# A helical minibinder against a Stenotrophomonas tail assembly chaperone

The starting design is a 65-residue minibinder that lays two helices against a tail assembly chaperone from Stenotrophomonas.

Target sequence: MSSKHTPGPWAYQEDSDAYTHIVRGSSNRFICQLAQTTSAEIEANARLIASAPESHEANQLFVQAINEMQGISPDHSDERIYDEMPSSQLAIAYFAARAAIAKATGGAQ

Starting binder: SREKLKKALGLFKTGRAQAQQLYKDFKENEPDASEGLKASVKAAYEEAMYILNAAINGSENLLAQ

Predicted structure:
Amino acid sequence: MSSKHTPGPWAYQEDSDAYTHIVRGSSNRFICQLAQTTSAEIEANARLIASAPESHEANQLFVQAINEMQGISPDHSDERIYDEMPSSQLAIAYFAARAAIAKATGGAQ
Amino acid sequence: SREKLKKALGLFKTGRAQAQQLYKDFKENEPDASEGLKASVKAAYEEAMYILNAAINGSENLLAQ
């Protein structure tokens, strides 16, 4: 994997002294400390942030698999890709995953 | 390949279960949350479920071929 982000798995932990949660990556590497808001919002945000590597991996594997199984190449238009998908659900999910990958990696959208 | 799609499907199912649990926990632990917050959390949950179900259903249908 050629990702530039801190390798997963990521985890969150409560920092009761600071009334917040901390997200850490592999080898206990510090990622971030969350802003102090309601405790439920802090925990929800921490869980979401900590799940980012798995969510990103799922999107990457999904897009790669669909490209291989459907014979999609870089020169295919998005219109062609959508029209040739086996179902609208697969097309919706495919483009959502591509957009999420682009957002996470700074790629063109 | 089919193996990549099966792994992605597993990860999507885990994400769906996590989203469902977070929404359940919100409803149980924050019954007095403002109506605005409740509406925002519900809308976010419904959007996440729509995309996750599309990915899961689309992947399962493709694997069945």

In helix 1, Leu5, Ala8, Leu11 and Phe12 cover a largely nonpolar stretch of the target, from Ala58 to Met69. Lys4, Lys7 and Asp25 form salt bridges to the target's Glu68, Glu57 and Arg47, respectively. Helix 2 rests Tyr50, Ile51, Ala54 and Leu62 on the target's Ile92, Ala96, Gln89 and Met69. All structures and outcomes here are computed: plausible predictions that no measurement has checked.

Each mutant is built on the current lead, initially this design, and compared with it.

## The two helices and their connecting loop

Due to Phe12→Tyr + Ser59→Tyr + Gln65→Tyr, the predicted interaction is badly undermined. Binder Phe12 lies on the target's Ala58 and Phe62, while the other two positions only graze the surface. The added bulk may not fit, but the mutant cannot be placed reliably enough to tell.

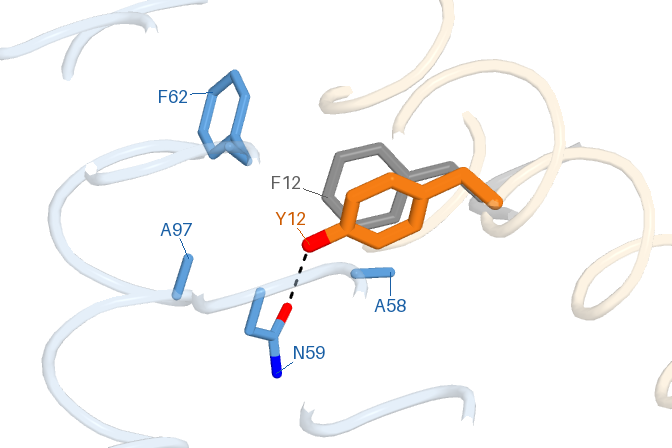
Phe12→Tyr beside target Ala58, Asn59, Phe62 and Ala97, with the old side chain gray, the new one orange and target residues blue. Here and below, any dashes link polar atoms that lie close in one sampled model; the text goes by what most predictions agree on, which may be fewer bonds.

The model suggests that Leu22→Asn + Glu30→Met + Leu62→Lys leaves affinity far lower than before. No convincing pose emerges. One plausible cost is putting a charge where the binder's Leu62 makes a hydrophobic contact with target Met69.

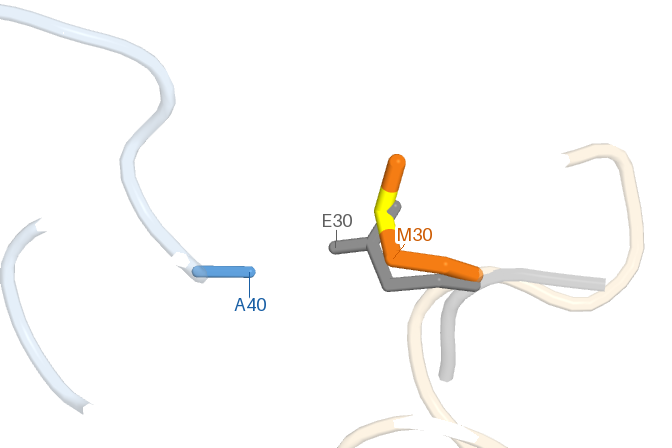
Glu30→Met near target Ala40, with the mutant laid onto the earlier design's pose.

Note on Lys7→Asn + Asn53→His + Gln65→Trp: predicted binding goes down sharply. The docking becomes uncertain. Asparagine has neither the charge to pair with target Glu57 nor lysine's long stem to lie along target Leu61, which may contribute.

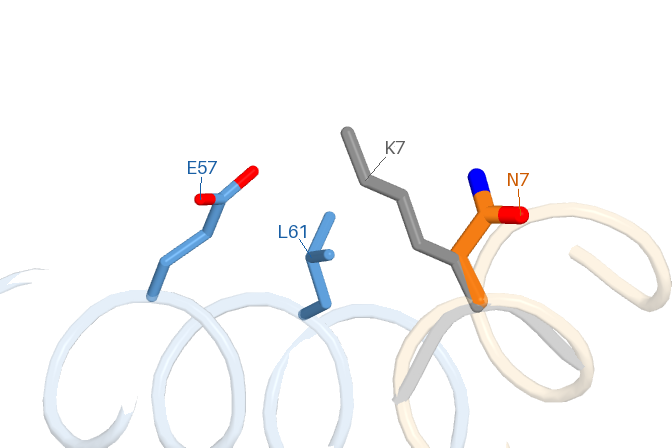
Lys7→Asn beside target Glu57 and Leu61.

Following Ala8→Val + Ala55→Leu + Asn57→Lys, the modelled complex shows greatly impaired binding. Binder Ala8 sits against the target's Leu61 and Phe62, where a branched side chain could wedge the helices apart. Without a dependable pose, that remains conjecture.

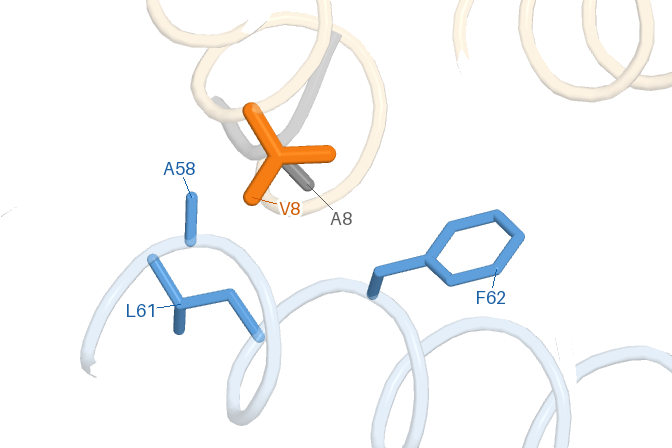
Ala8→Val beside target Ala58, Leu61 and Phe62.

Once Arg2→Glu + Leu5→Ile + Lys7→His is in the sequence, affinity is expected to be much lower. The model again settles on no arrangement. These substitutions remove the charge facing target Glu57 and reshape the side chain covering target Phe62, Ala65 and Met69; either could matter.

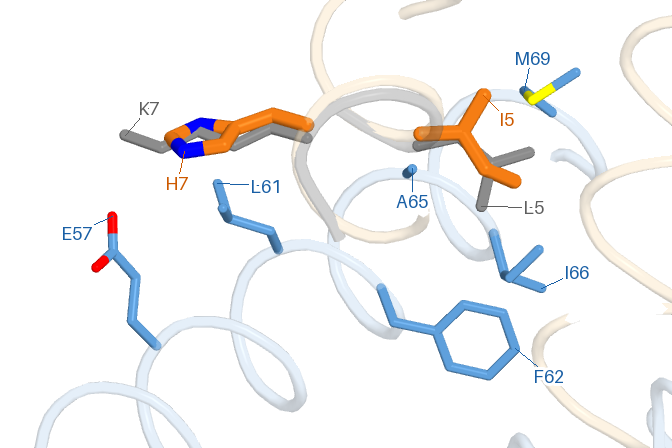
Leu5→Ile and Lys7→His among target Glu57, Leu61, Phe62, Ala65, Ile66 and Met69.

## The hydrophobic face and its rim

Due to Leu11→Phe + Phe12→Trp + Leu62→Phe, the computed interaction is severely undermined. The binder's new Phe62 extends beyond target Met69 to Ile66, Gln70, Pro86 and Leu90. However, position 11 loses target Glu57, and position 12 loses target Ala58. Binder Leu5 trades the target's Ala65 and Met69 for Ile66, and binder Ala8 leaves target Leu61. The larger rings seem to unseat helix 1.

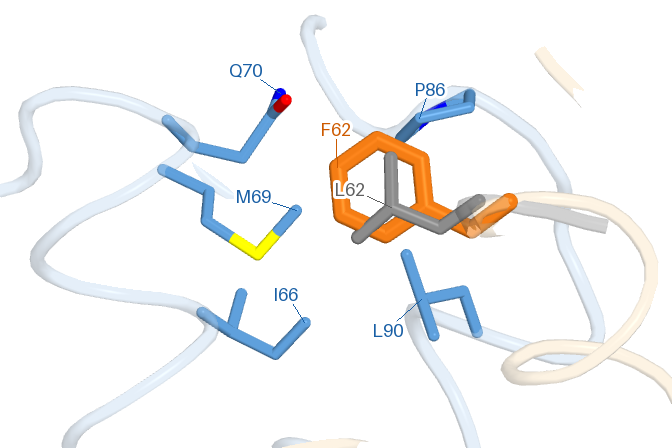
Leu62→Phe among target Ile66, Met69, Gln70, Pro86 and Leu90.

The model suggests that Ser1→Lys + Phe12→Tyr + Glu30→Val leaves affinity lower than before. Binder Tyr12 keeps the old packing and adds a hydrogen bond to target Asn59, Lys1 remains peripheral, and Val30 largely withdraws from target Ala40. These contacts do not clearly explain the decline.

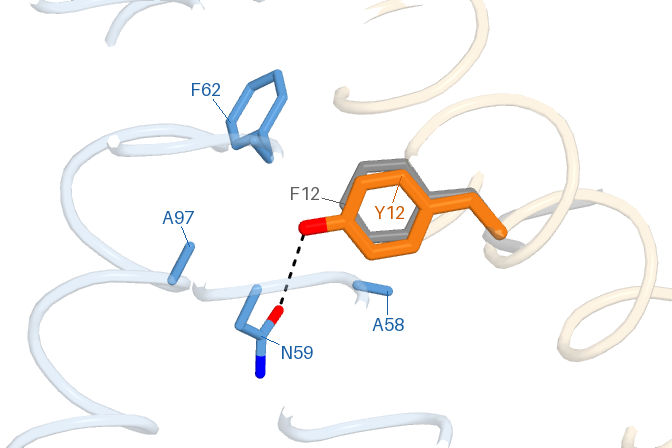
Phe12→Tyr beside target Ala58, Asn59, Phe62 and Ala97.

Note on Arg2→Met + Leu11→Asn + Phe12→Ile: computed binding goes down steeply. The binder's position becomes unclear. Making one side chain polar and shrinking its neighbor probably strips hydrophobic cover from the target's Ala58 and Phe62.

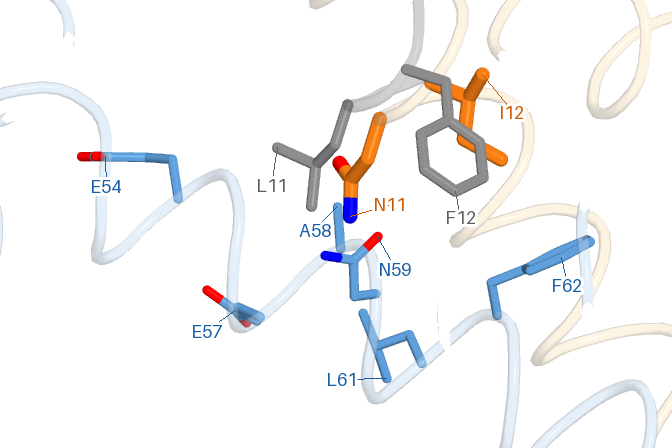
Leu11→Asn and Phe12→Ile near target Glu54, Glu57, Ala58, Asn59, Leu61 and Phe62.

Following Ser1→Met + Lys7→Arg + Ala54→Tyr, the complex shows heavily impaired binding in the model. No trustworthy pose results. Arginine preserves the charge facing target Glu57, so suspicion falls more on the large ring replacing alanine against target Gln89.

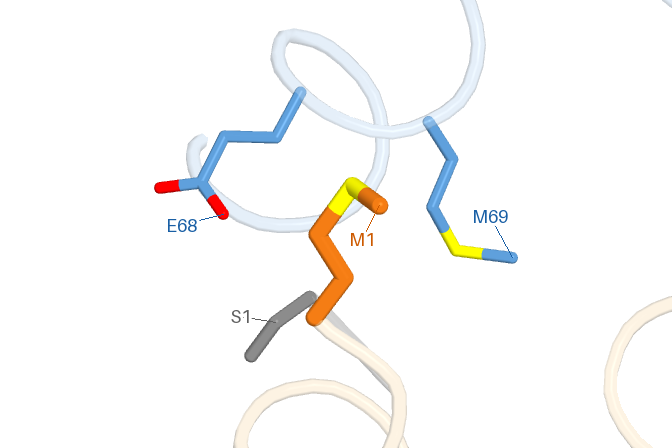
Ser1→Met near target Glu68 and Met69.

Once Ser1→Met + Ala54→Val + Asn57→Gln is in the sequence, predicted affinity is far lower. Placement is again unresolved. Even valine may crowd target Gln89, although this mutant shares Met1 with the previous one, so position 54 cannot be singled out.

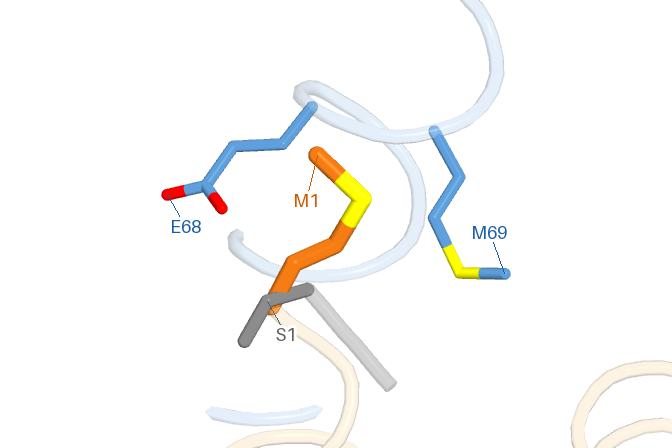
Ser1→Met alongside target Glu68 and Met69.

## Along the interface, from target Ala40 to Leu90

With Leu11→Met + Leu22→Gly + Glu30→Ile, the predicted interaction is essentially undisturbed. The binder's flexible Met11 keeps target Glu57 and Ala58 and also reaches Glu54. Gly22 only brushes target Arg47, and Ile30 lets go of target Ala40. Gains and losses may cancel, and the starting design remains the current lead.

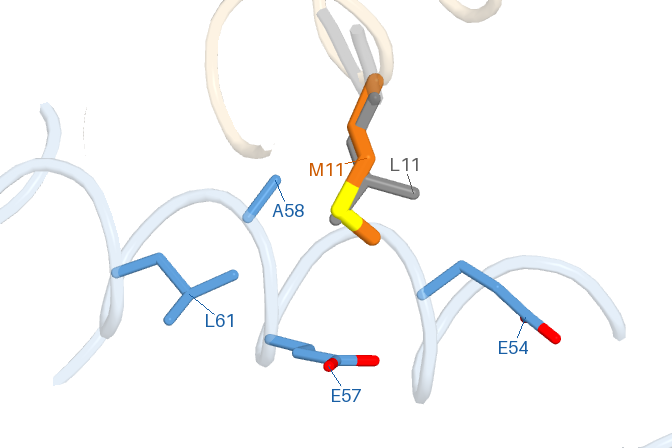
Leu11→Met beside target Glu54, Glu57, Ala58 and Leu61.

The model suggests that Leu22→Thr + Leu37→Glu + Leu62→Phe leaves affinity higher than before. Binder Thr22 packs against target Ala44 and Arg47 and hydrogen-bonds to the latter. Binder Phe62 again spreads from target Met69 onto Ile66, Gln70, Pro86 and Leu90, a mostly nonpolar surface suited to a ring.

This time binder Leu5 gains target Ile66 without giving anything up, and binder Phe26 meets target Ala40. Together these gains presumably outweigh placing binder Glu37 near the like charge of target Glu41. This mutant becomes the current lead.

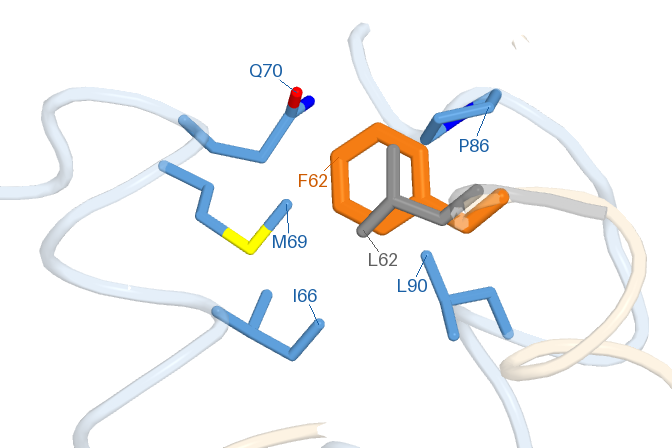
Leu62→Phe against target Ile66, Met69, Gln70, Pro86 and Leu90.

Note on Leu5→Ala + Ile51→Leu + Ala54→Glu: expected binding goes down drastically. The model finds no clear docking. Alanine cannot span the target's Phe62, Ala65, Ile66 and Met69 as leucine does, and the contacts with target Ala96 and Gln89 may suffer too.

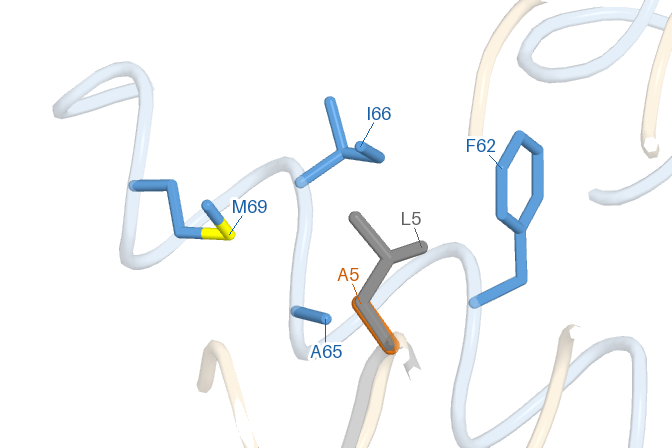
Leu5→Ala near target Phe62, Ala65, Ile66 and Met69, with the mutant laid onto the earlier design's pose.

Following Lys27→Leu + Glu30→His + Ala48→Ser, the modelled complex shows improved binding. Binder positions 27 and 48 make no lasting target contact before or after, and His30 keeps the contact with target Ala40. Binder Asp25 gains packing against target Arg47, while Thr22 loses its hydrogen bond there. The contacts leave the gain largely unexplained, though removing an acid near the target's Glu41 and Glu43 could help. All three substitutions pass into the current lead.

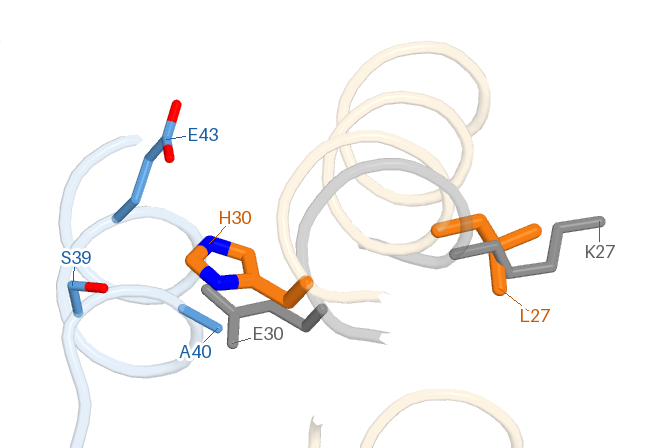
Glu30→His and Lys27→Leu, with target Ser39, Ala40 and Glu43.

## Where the binder's two ends meet the target

Once Leu5→Trp + Phe12→Ile + Asn53→Arg is in the sequence, affinity is predicted to be lower. Binder Trp5 keeps leucine's contacts and adds target Leu90, but binder Phe62 loses the target's Ile66, Met69 and Gln70, suggesting that the rings compete for space. Ile12 also loses target Ala58, while Arg53 stays marginal.

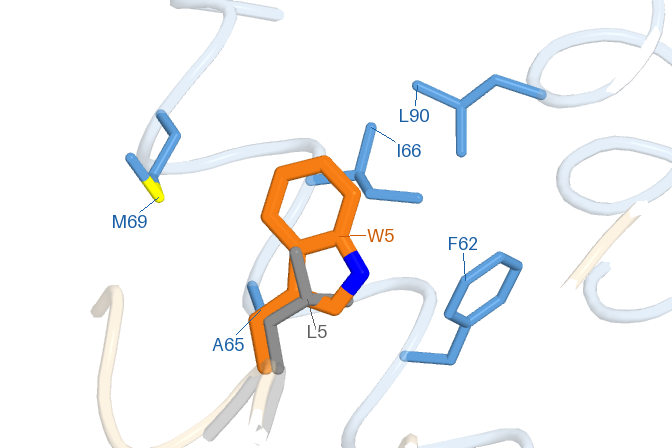
Leu5→Trp among target Phe62, Ala65, Ile66, Met69 and Leu90.

Due to Leu5→Phe + Asn53→Tyr + Gln65→Arg, the modelled interaction is strongly undermined. Binder Phe5 touches the same residues as leucine, and the other new side chains offer little contact. Binder Phe62 loses target Ile66 and Gln70, again suggesting crowding, and binder Lys4 shifts from target Ala65 to Leu61. A new hydrogen bond from binder Asn57 to target Gln89 apparently cannot compensate.

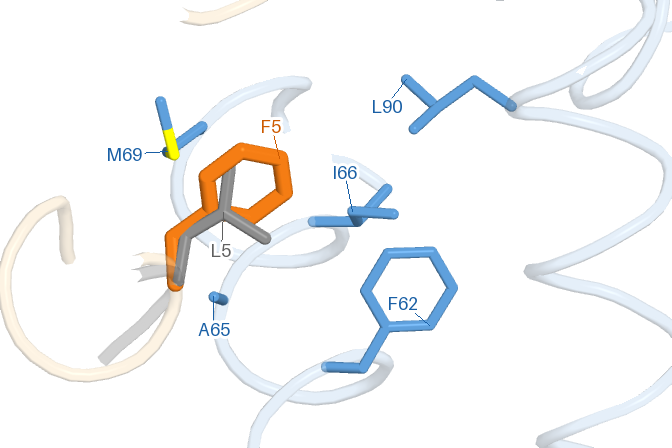
Leu5→Phe among target Phe62, Ala65, Ile66, Met69 and Leu90.

The model suggests that Lys4→Asp + Ala55→Leu + Gly58→Thr leaves affinity lower than before. Binder Leu55 now packs against target Phe62 and Ala93, and Thr58 against target Gln89 and Leu90. But Asp4 replaces the salt bridge to target Glu68 with a likely repulsion. Binder Leu5 also loses target Ile66, and binder Phe62 loses target Pro86. The current lead stands.

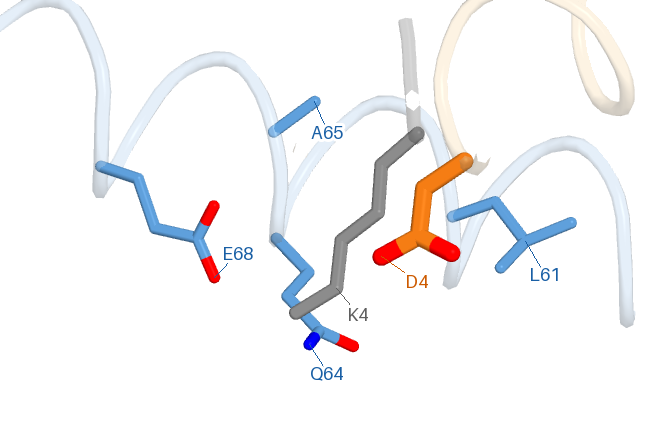
Lys4→Asp near target Leu61, Gln64, Ala65 and Glu68.

## What the target asks of a binder

The best design carries Leu22→Thr + Lys27→Leu + Glu30→His + Leu37→Glu + Ala48→Ser + Leu62→Phe. Its interface is modelled with confidence, and its predicted binding is far better than the starting design's.

Final binder: SREKLKKALGLFKTGRAQAQQTYKDFLENHPDASEGEKASVKAAYEESMYILNAAINGSENFLAQ

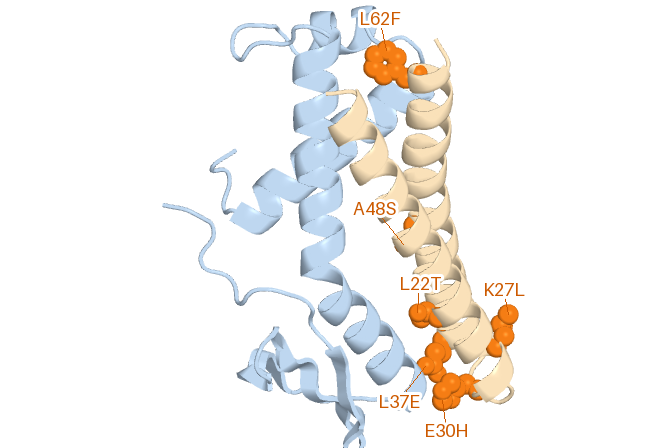
The final complex, with the target pale blue, the binder pale orange and side chains that differ from the start as orange spheres.

Every mutant combines substitutions, so preferences at single positions are inferences. The predictions favor a closely fitted hydrophobic face on binder helix 1: Leu5, a small Ala8, leucine or perhaps methionine at 11, and Phe12, together covering the target's Ala58, Leu61, Phe62, Ala65, Ile66 and Met69. On helix 2, they favor phenylalanine at 62, reaching toward target Pro86 and Leu90, with Tyr50, Ile51 and a small Ala54 retained.

Around this core, the favored binder pairs Lys4 with target Glu68, Lys7 with target Glu57, and Asp25 with target Arg47. Its Thr22 lies by target Ala44 and Arg47, and its Phe26 and His30 by target Ala40.

The predictions argue against rings at binder position 5, replacing Phe12 or Lys7, enlarging Ala8 or Ala54, an acid at 4, and polar or charged side chains at 11 or 62. Extra contacts appear to help only when the existing hydrophobic packing stays in place.